Designing a minibinder against acylphosphatase

Let's begin with the surface the binder covers. On this acylphosphatase from Drosophilinae flies, it consists of a strand whose backbone is available for pairing, a neighbouring helical face with both greasy and charged side chains, and a long loop near the start of the chain. Every structure and binding outcome here is computed, and nothing has been measured.

The target sequence is: MDSKGTQTEKKSGKIRKSNQKGRITLPDEVPLHHQNEPVVTESQAESEHRPSNNEPVYSCGFEVFGIVQGVSFRMYTLRRAQKLGVRGWCMNTSQNTVRGEIEGHIRAFESMRLWLKHTGSPTSRIDKCVFTDIIESSSFKFNNFTIIVE

Our starting binder, 93 residues long, is: NIESEEDHARINKVKKKYGVDEADIIIKLGGIIHFNFYFIGLDEEEDEVDLESLFDEIDEILEDIFGDKVEAEYFYYDGPIDYDALDEYYLNN

In silico complex, binder last:
């Protein structure tokens, strides 16, 4: 087969969802895990369903900016992760941010991302939260959630 | 994986051009890249968005990054997101 950089054309198999259907307001749905299904309120309507260990694990890095040091942010992050079954780590940085990595099954993962982006610890102020791209994996790479101290 | 800051900047510029409020990029098992584009306006975002051009421009960026090795899937959503309701549901998992 030709080396990298030979003719490039769009591959068969690219999938586009270009139909416009009007707005969707689904407060109890997490858009991330609906990517490969039709409008799937049934799995969200069954929000009491617990993910099994056979389900994919999603991971990303994060960094939170604002008033996030000296406000117990890392402790609340740990508590939330433990409650949700999210694994990974977080640490204070010399830039006065908190950064880390999270992994979890889809609902726990998205709940954790929402908390990091919009809620945080009671006395914190979140100015911005930056996430890396999301990686889907077949298994966890961490055993727990850890606060790292440098 | 899309590791270059320049490559992300190209993608972000396209998102802004088409009025995408947020987007997720998911590197799935098997090497498929899924994009979720969120238009969080309430009334008319989907009717005014040229989705075909949006996807075509992202396709071009992905081809520059990965050549002919990429498969991509594009999804979009419109409408408001109720973060309080989402937090409430996930707290009980």
């Amino acid at each position: 087969m030709d080396s990298k950089g030979t003719q490039t054309e769009k591959k068969s198999g690219k999938i586009r969802k270009s139909n416009q259907k009007g707005r969707i307001t689904l407060p109890d749905e997490v858009p991330l895990h609906h990517q490969n299904e039709p409008v799937v309120t049934e799995s969200q309507a069954e929000s009491e369903h617990r993910p099994s260990n056979n389900e994919p694990v999603y991971s990303c890095g994060f960094e939170v900016f604002g008033i996030v040091q000296g406000v117990s942010f890392r402790m609340y992050t740990l508590r939330r992760a433990q409650k949700l079954g999210v694994r990974g780590w977080c640490m204070n940085t010399s830039q006065n941010t908190v950064r880390g990595e999270i992994e979890g099954h889809i609902r726990a993962f998205e709940s954790m991302r929402l908390w990091l982006k919009h809620t945080g610890s009671p006395t914190s102020r979140i100015d911005k939260c930056v996430f890396t791209d999301i990686i889907e994996s077949s298994s966890f790479k961490f055993n727990n959630f850890t606060i790292i101290v440098e | 994986n899309i590791e270059s800051e320049e490559d992300h900047a190209r993608i972000n510029k396209v998102k802004k051009k088409y009025g995408v409020d947020e987007a997720d990029i998911i590197i799935k098992l098997g090497g498929i890249i899924h994009f979720n584009f969120y238009f969080i306006g309430l009334d008319e975002e989907e009717d005014e968005v040229d989705l075909e051009s949006l996807f075509d421009e992202i396709d071009e960026i992905l081809e520059d990054i990965f050549g002919d090795k990429v498969e991509a899937e594009y999804f979009y959503y419109d409408g408001p997101i109720d973060y309080d309701a989402l937090d409430e549901y996930y707290l009980n998992n």

At the outset, the binder's first strand pairs with target I134 and E136 through the backbones of I25 and I27. Its third helix lies against target L114, and its second helix presents acidic side chains to target R16. Each variant is made from the best design so far, the parent, and compared with it. All changes are in the binder.

1. The predicted verdict on D24→Q + Y83→F is much worse binding. In the parent, D24 forms a salt bridge with target R113 and rests on I134, while Y83 lies against target L114 and H118. The variant docks differently, with Q24 on target H118 and F83 among target R113, L114, K117 and F131. Losing the charge pair is a plausible cause, but we cannot separate it from losing the tyrosine hydroxyl.

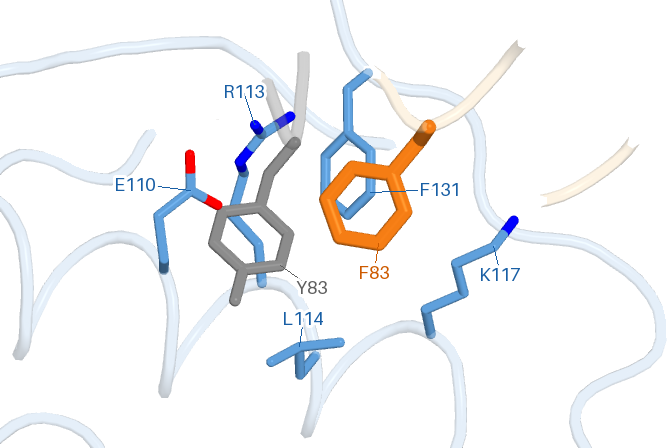
Y83→F is shown with the old side chain in gray, the new one in orange, and target residues including R113, L114, K117 and F131 in blue. Throughout, dashed lines are the polar contacts of just the one model drawn; the text counts only contacts that most of the models share.

2. With D68→S + E71→Y, modelled engagement of the target stays about the same. Neither original residue has a lasting contact. Now S68, in a loop, grazes target S12 and K14, while Y71, on the third strand, rests on target G13 and pairs its backbone with K14. The binder shifts and picks up contacts elsewhere too, yet these bring no clear advantage, so we keep the parent.

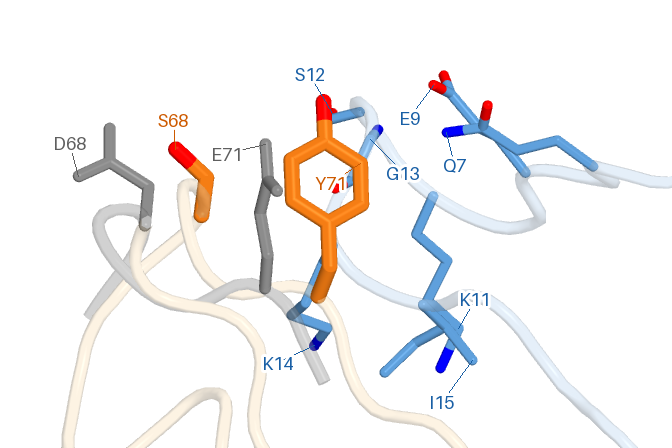
D68→S + E71→Y appears beside target residues including S12, G13 and K14.

3. The model says H34→Y + D87→E strengthens the interface. On the second strand, position 34 trades a faint contact with target Q35 for one with L32. On the third helix, D87 skims target L114 and T119, and the longer glutamate also just reaches R80, S111 and W115. The binder resettles, bringing its Y77 onto target I24 and its Y89 onto target P27, which may matter more than those light touches. Both changes go forward.

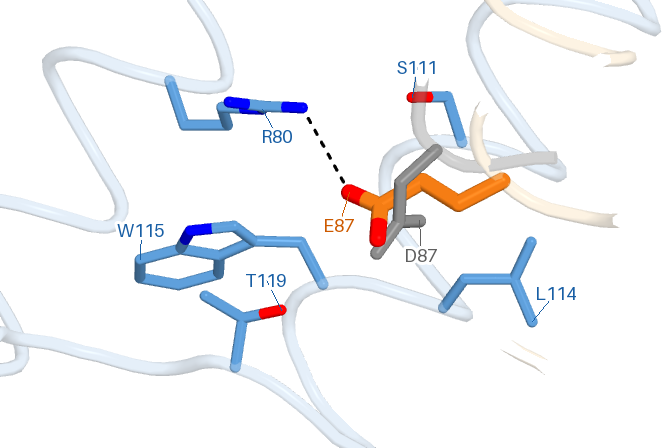
D87→E is drawn with target R80, S111, L114, W115 and T119.

4. Next comes A72→L + P80→D, predicted to bind far more loosely than the parent. A72, on the third strand, brushes target R16, whereas leucine brushes K21 and R23. In a loop, P80 lightly meets target T25, and aspartate finds no regular partner. Elsewhere, binder H8, Y76 and Y77 lose their packing against target D133, Q20 and I24, respectively. Added bulk or a less rigid loop may displace the binder, and the parent stays.

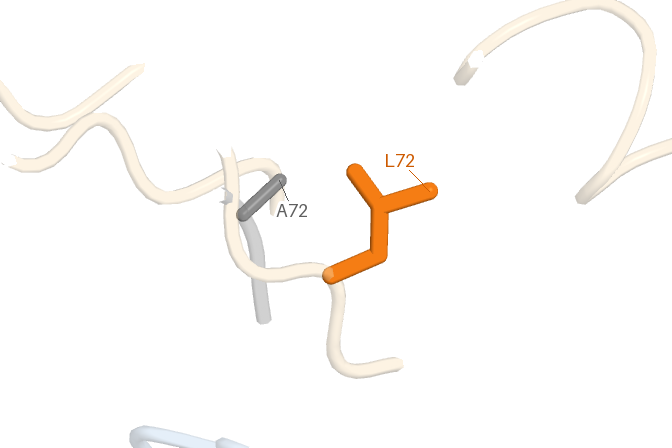
A72→L is shown with no target residue near enough to draw.

5. After A85→K, the binder is expected to bind much more weakly. A85, on the third helix, only just reaches target P27, and with lysine there the binder cannot be placed reliably. Perhaps a long, charged side chain fits poorly beside the target loop, though so slight a contact does not explain so large a loss. We drop the change.

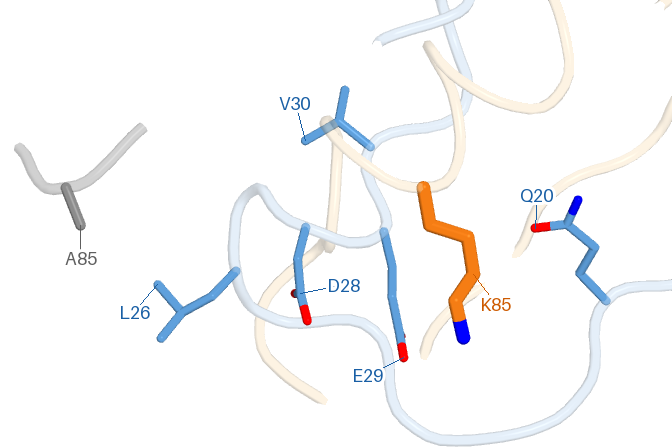
A85→K appears with target Q20, L26, D28, E29 and V30.

6. Against the parent, L86→F loses heavily on predicted binding. L86 nestles against target P27 and L114, between the loop and the helical face, and the variant has no trustworthy docking arrangement. Both side chains are hydrophobic, so the trouble is probably shape, with a broad, rigid ring failing to fit where leucine does. Leucine stays.

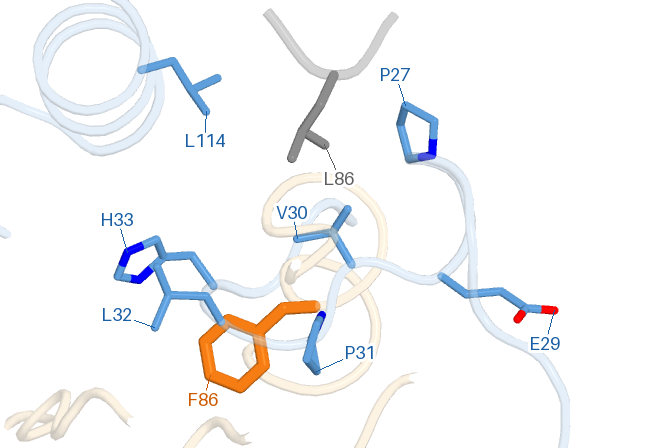
L86→F is shown among target residues including P27, V30 and L114.

7. For D24→G, the computed verdict is sharply worse binding. Glycine removes the side chain that pairs with target R113 and leans on I134, and no convincing complex emerges. It may also loosen the first strand. This time the change stands alone, so we have direct support for keeping the aspartate.

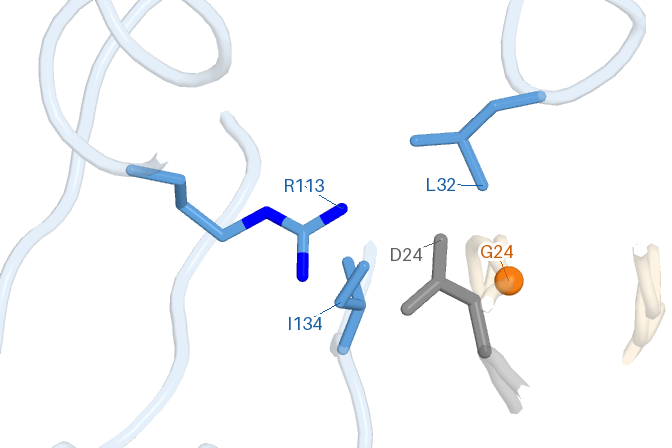
D24→G is drawn beside target L32, R113 and I134.

8. Predicted engagement falls steeply with H8→Y. From the first helix, H8 lies against target D133 and hydrogen bonds to it, while the variant's placement is too uncertain to read. Tyrosine can donate a hydrogen bond too, but its longer reach may put the donor in the wrong spot. We retain histidine.

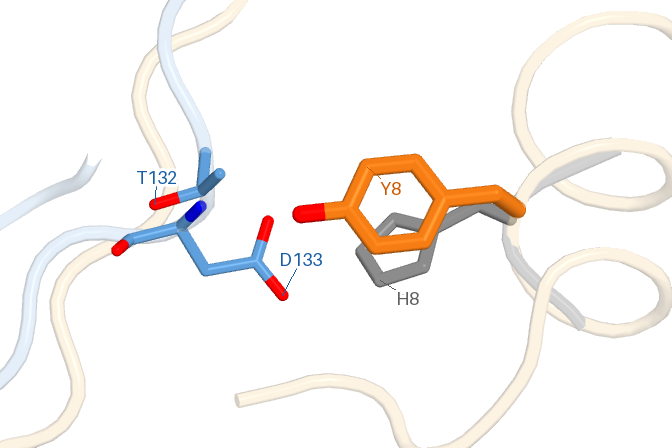
H8→Y appears next to target T132 and D133.

9. According to the model, K28→T + E63→K greatly weakens the interface. K28, on the first strand, lies along target E136 and forms a salt bridge with it, whereas E63, on the second helix, has no persistent partner. The variant finds no dependable position. Short, neutral threonine cannot make that bridge, although the charge reversal at 63 could contribute as well. Neither change is kept.

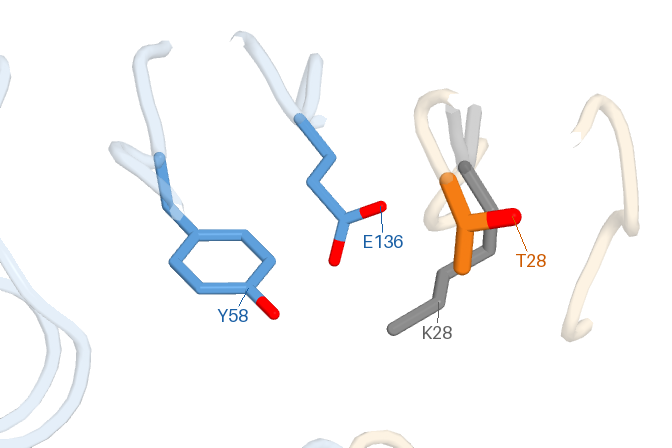
K28→T is shown with target Y58 and E136.

10. Now take E3→F + E63→M, predicted to bind more tightly than the parent. Neither glutamate holds on to the target. F3, in the binder's opening loop, grazes target D133, and M63 remains out of contact. As the binder shifts, its I26 gains packing with target Y58, while its L86 and Y89 lose theirs with target P27. These contacts offer no clear explanation, and the pair goes forward together.

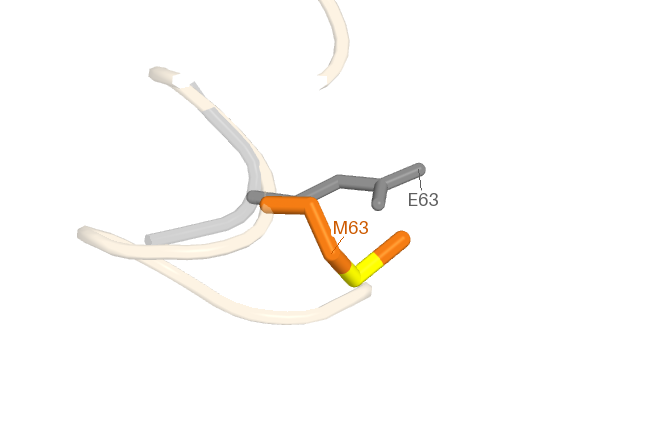
E63→M is shown with no target residue within drawing range.

11. After I81→L, we expect binding much as before. I81, in the loop leading to the third helix, rests on target I24, and leucine keeps no regular contact. Meanwhile the binder moves, and its Y90 settles against target R107. The loss and gain may offset each other, and the parent is unchanged.

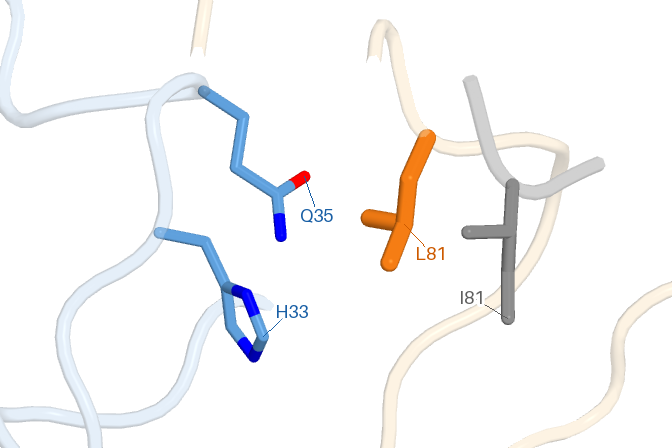
I81→L appears with target H33 and Q35.

12. Compared with the parent, Y74→F + Y77→H falls far behind in modelled binding. Both sit on the third strand, where Y74 has no stable target contact and Y77 lies against target R23. The variant gives no reliable complex. A smaller, more polar ring at 77 may support the target loop less well, but the missing hydroxyl at 74 cannot be excluded. Both tyrosines stay.

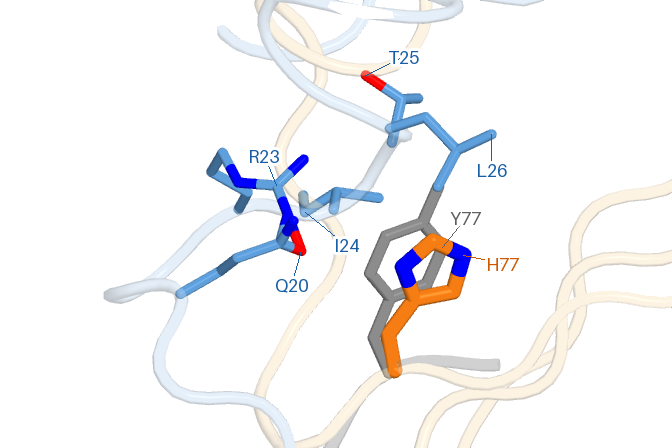
Y77→H is drawn with target Q20, R23, I24, T25 and L26.

13. The prediction for D24→M + L51→N is much poorer binding. Methionine cannot reproduce the salt bridge from D24 to target R113, and asparagine replaces a second-helix leucine that skims target I15. Where this variant would sit is unresolved, and we set it aside. Either change could hurt, but glutamine, glycine and methionine at 24 all remove the negative charge, and all accompany large losses.

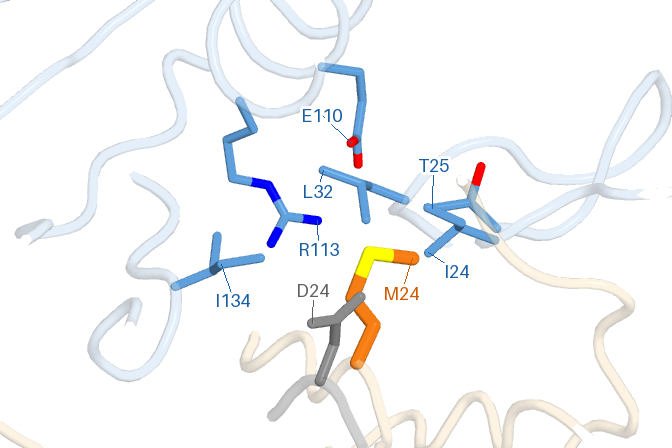
D24→M appears among target residues including E110, R113 and I134.

14. Computed engagement holds roughly level with E48→Q + F55→L. E48, in a loop, has no lasting contact, and glutamine only brushes target K14. F55 rested on target R16 in the starting design, but in this parent it has no consistent partner, nor does leucine. The binder shifts with apparently little at stake, and we keep the parent.

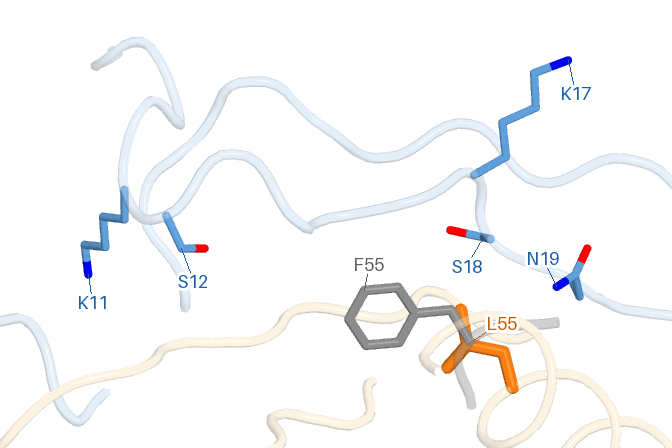
F55→L is shown with target K11, S12, K17, S18 and N19.

15. The model has H8→R + I25→Y weakening the interface severely. Both original residues lie against target D133, with H8 hydrogen bonding to it and I25 pairing its backbone with target I134. No credible arrangement is found for the variant. Arginine might seem a natural match for aspartate, but larger side chains may crowd this strand junction. We cannot apportion the loss, and neither change survives.

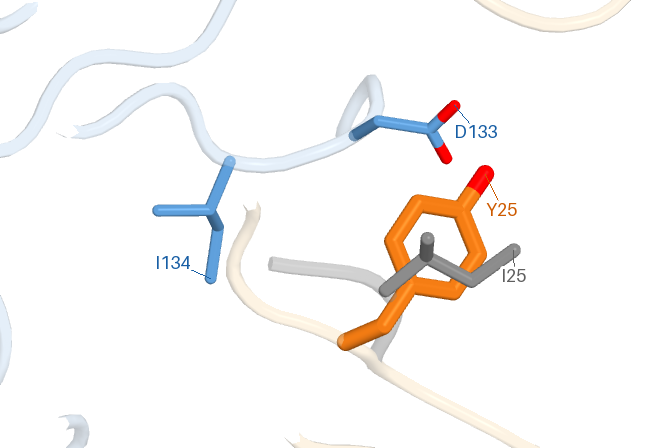
I25→Y is drawn beside target D133 and I134.

16. Consider D43→G + Y77→R, predicted to be far looser than the parent. Position 43, in a loop, has no sustained target contact either way. Y77 rests on target R23, which arginine scarcely reaches, possibly because like charges repel. Binder Y38 and Y90 also lose packing with target I24 and E110, and binder E87 loses its hydrogen bond to target T119. Glycine's flexibility may share the blame, and the parent stands.

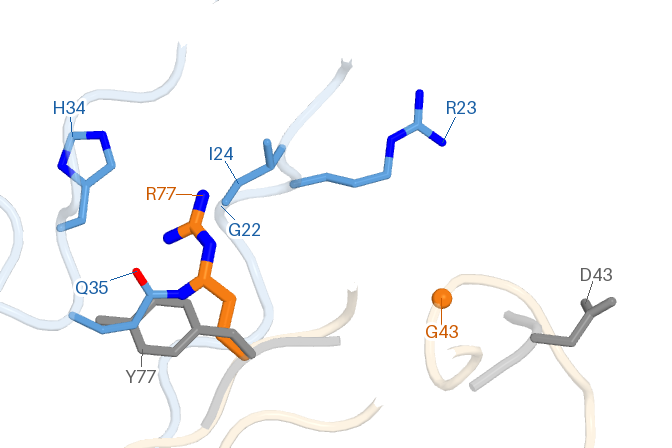
D43→G + Y77→R appears with target G22, R23, I24, H34 and Q35.

17. After D78→K, the binder is expected to bind more tightly. D78, on the third strand, lightly touches target S18 and Q20, while lysine has no enduring contact. The binder shifts, however, and its E73 gains a salt bridge with target R16. The benefit therefore seems indirect, perhaps arising from how the target loop settles along this strand. We carry the change forward.

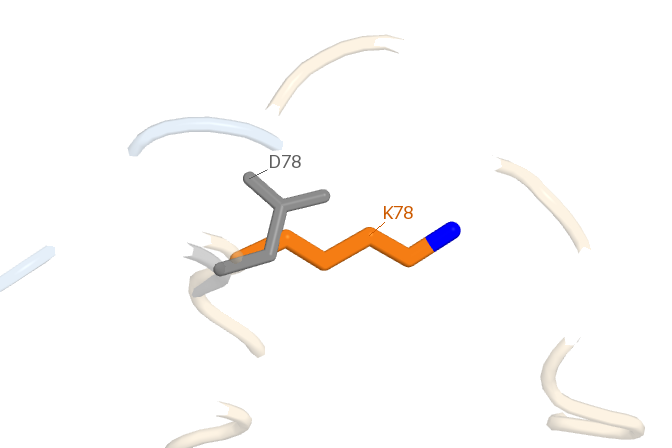
D78→K is shown with no target residue close enough to include.

The best design overall carries E3→F + H34→Y + E63→M + D78→K + D87→E. It is predicted to bind far better than the start, and its interface is modelled with confidence.

Its sequence is: NIFSEEDHARINKVKKKYGVDEADIIIKLGGIIYFNFYFIGLDEEEDEVDLESLFDEIDEILMDIFGDKVEAEYFYYKGPIDYDALEEYYLNN

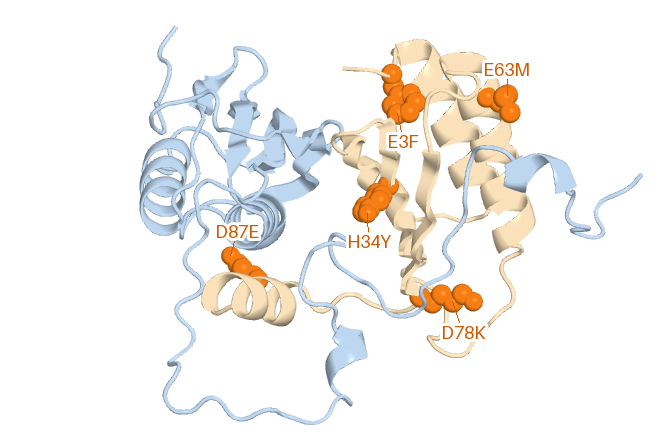
The whole final complex shows the target in pale blue and the binder in pale orange, with side chains that differ from the start as orange spheres.

So what does this target want? The predictions favor a binder strand that pairs with target I134 and E136, with hydrophobic side chains at I25, I26, I27 and the adjoining L29. Complementary charges flank the pairing: binder E22 and D24 meet target K117 and R113, while binder K28 meets target D28 and E136. Nearby, they favor a compact hydrogen-bonding histidine at binder position 8, facing target D133.

On the helical face, they favor binder Y83, L86 and Y90 gathered around target L114, with binder E87 reaching target T119. Along the target's long loop they favor aromatic support, notably binder Y77 against target G22, R23 and I24, although the loop's contacts vary between models and deserve more caution.

The predictions argue against removing the acid at binder position 24, or introducing tyrosine at 8, lysine at 85 or phenylalanine at 86. Paired changes also caution, less directly, against enlarging I25 or replacing K28 or Y77. They favor preserving this central interface and exploring its lightly engaged margins, judging each change by how the whole binder settles.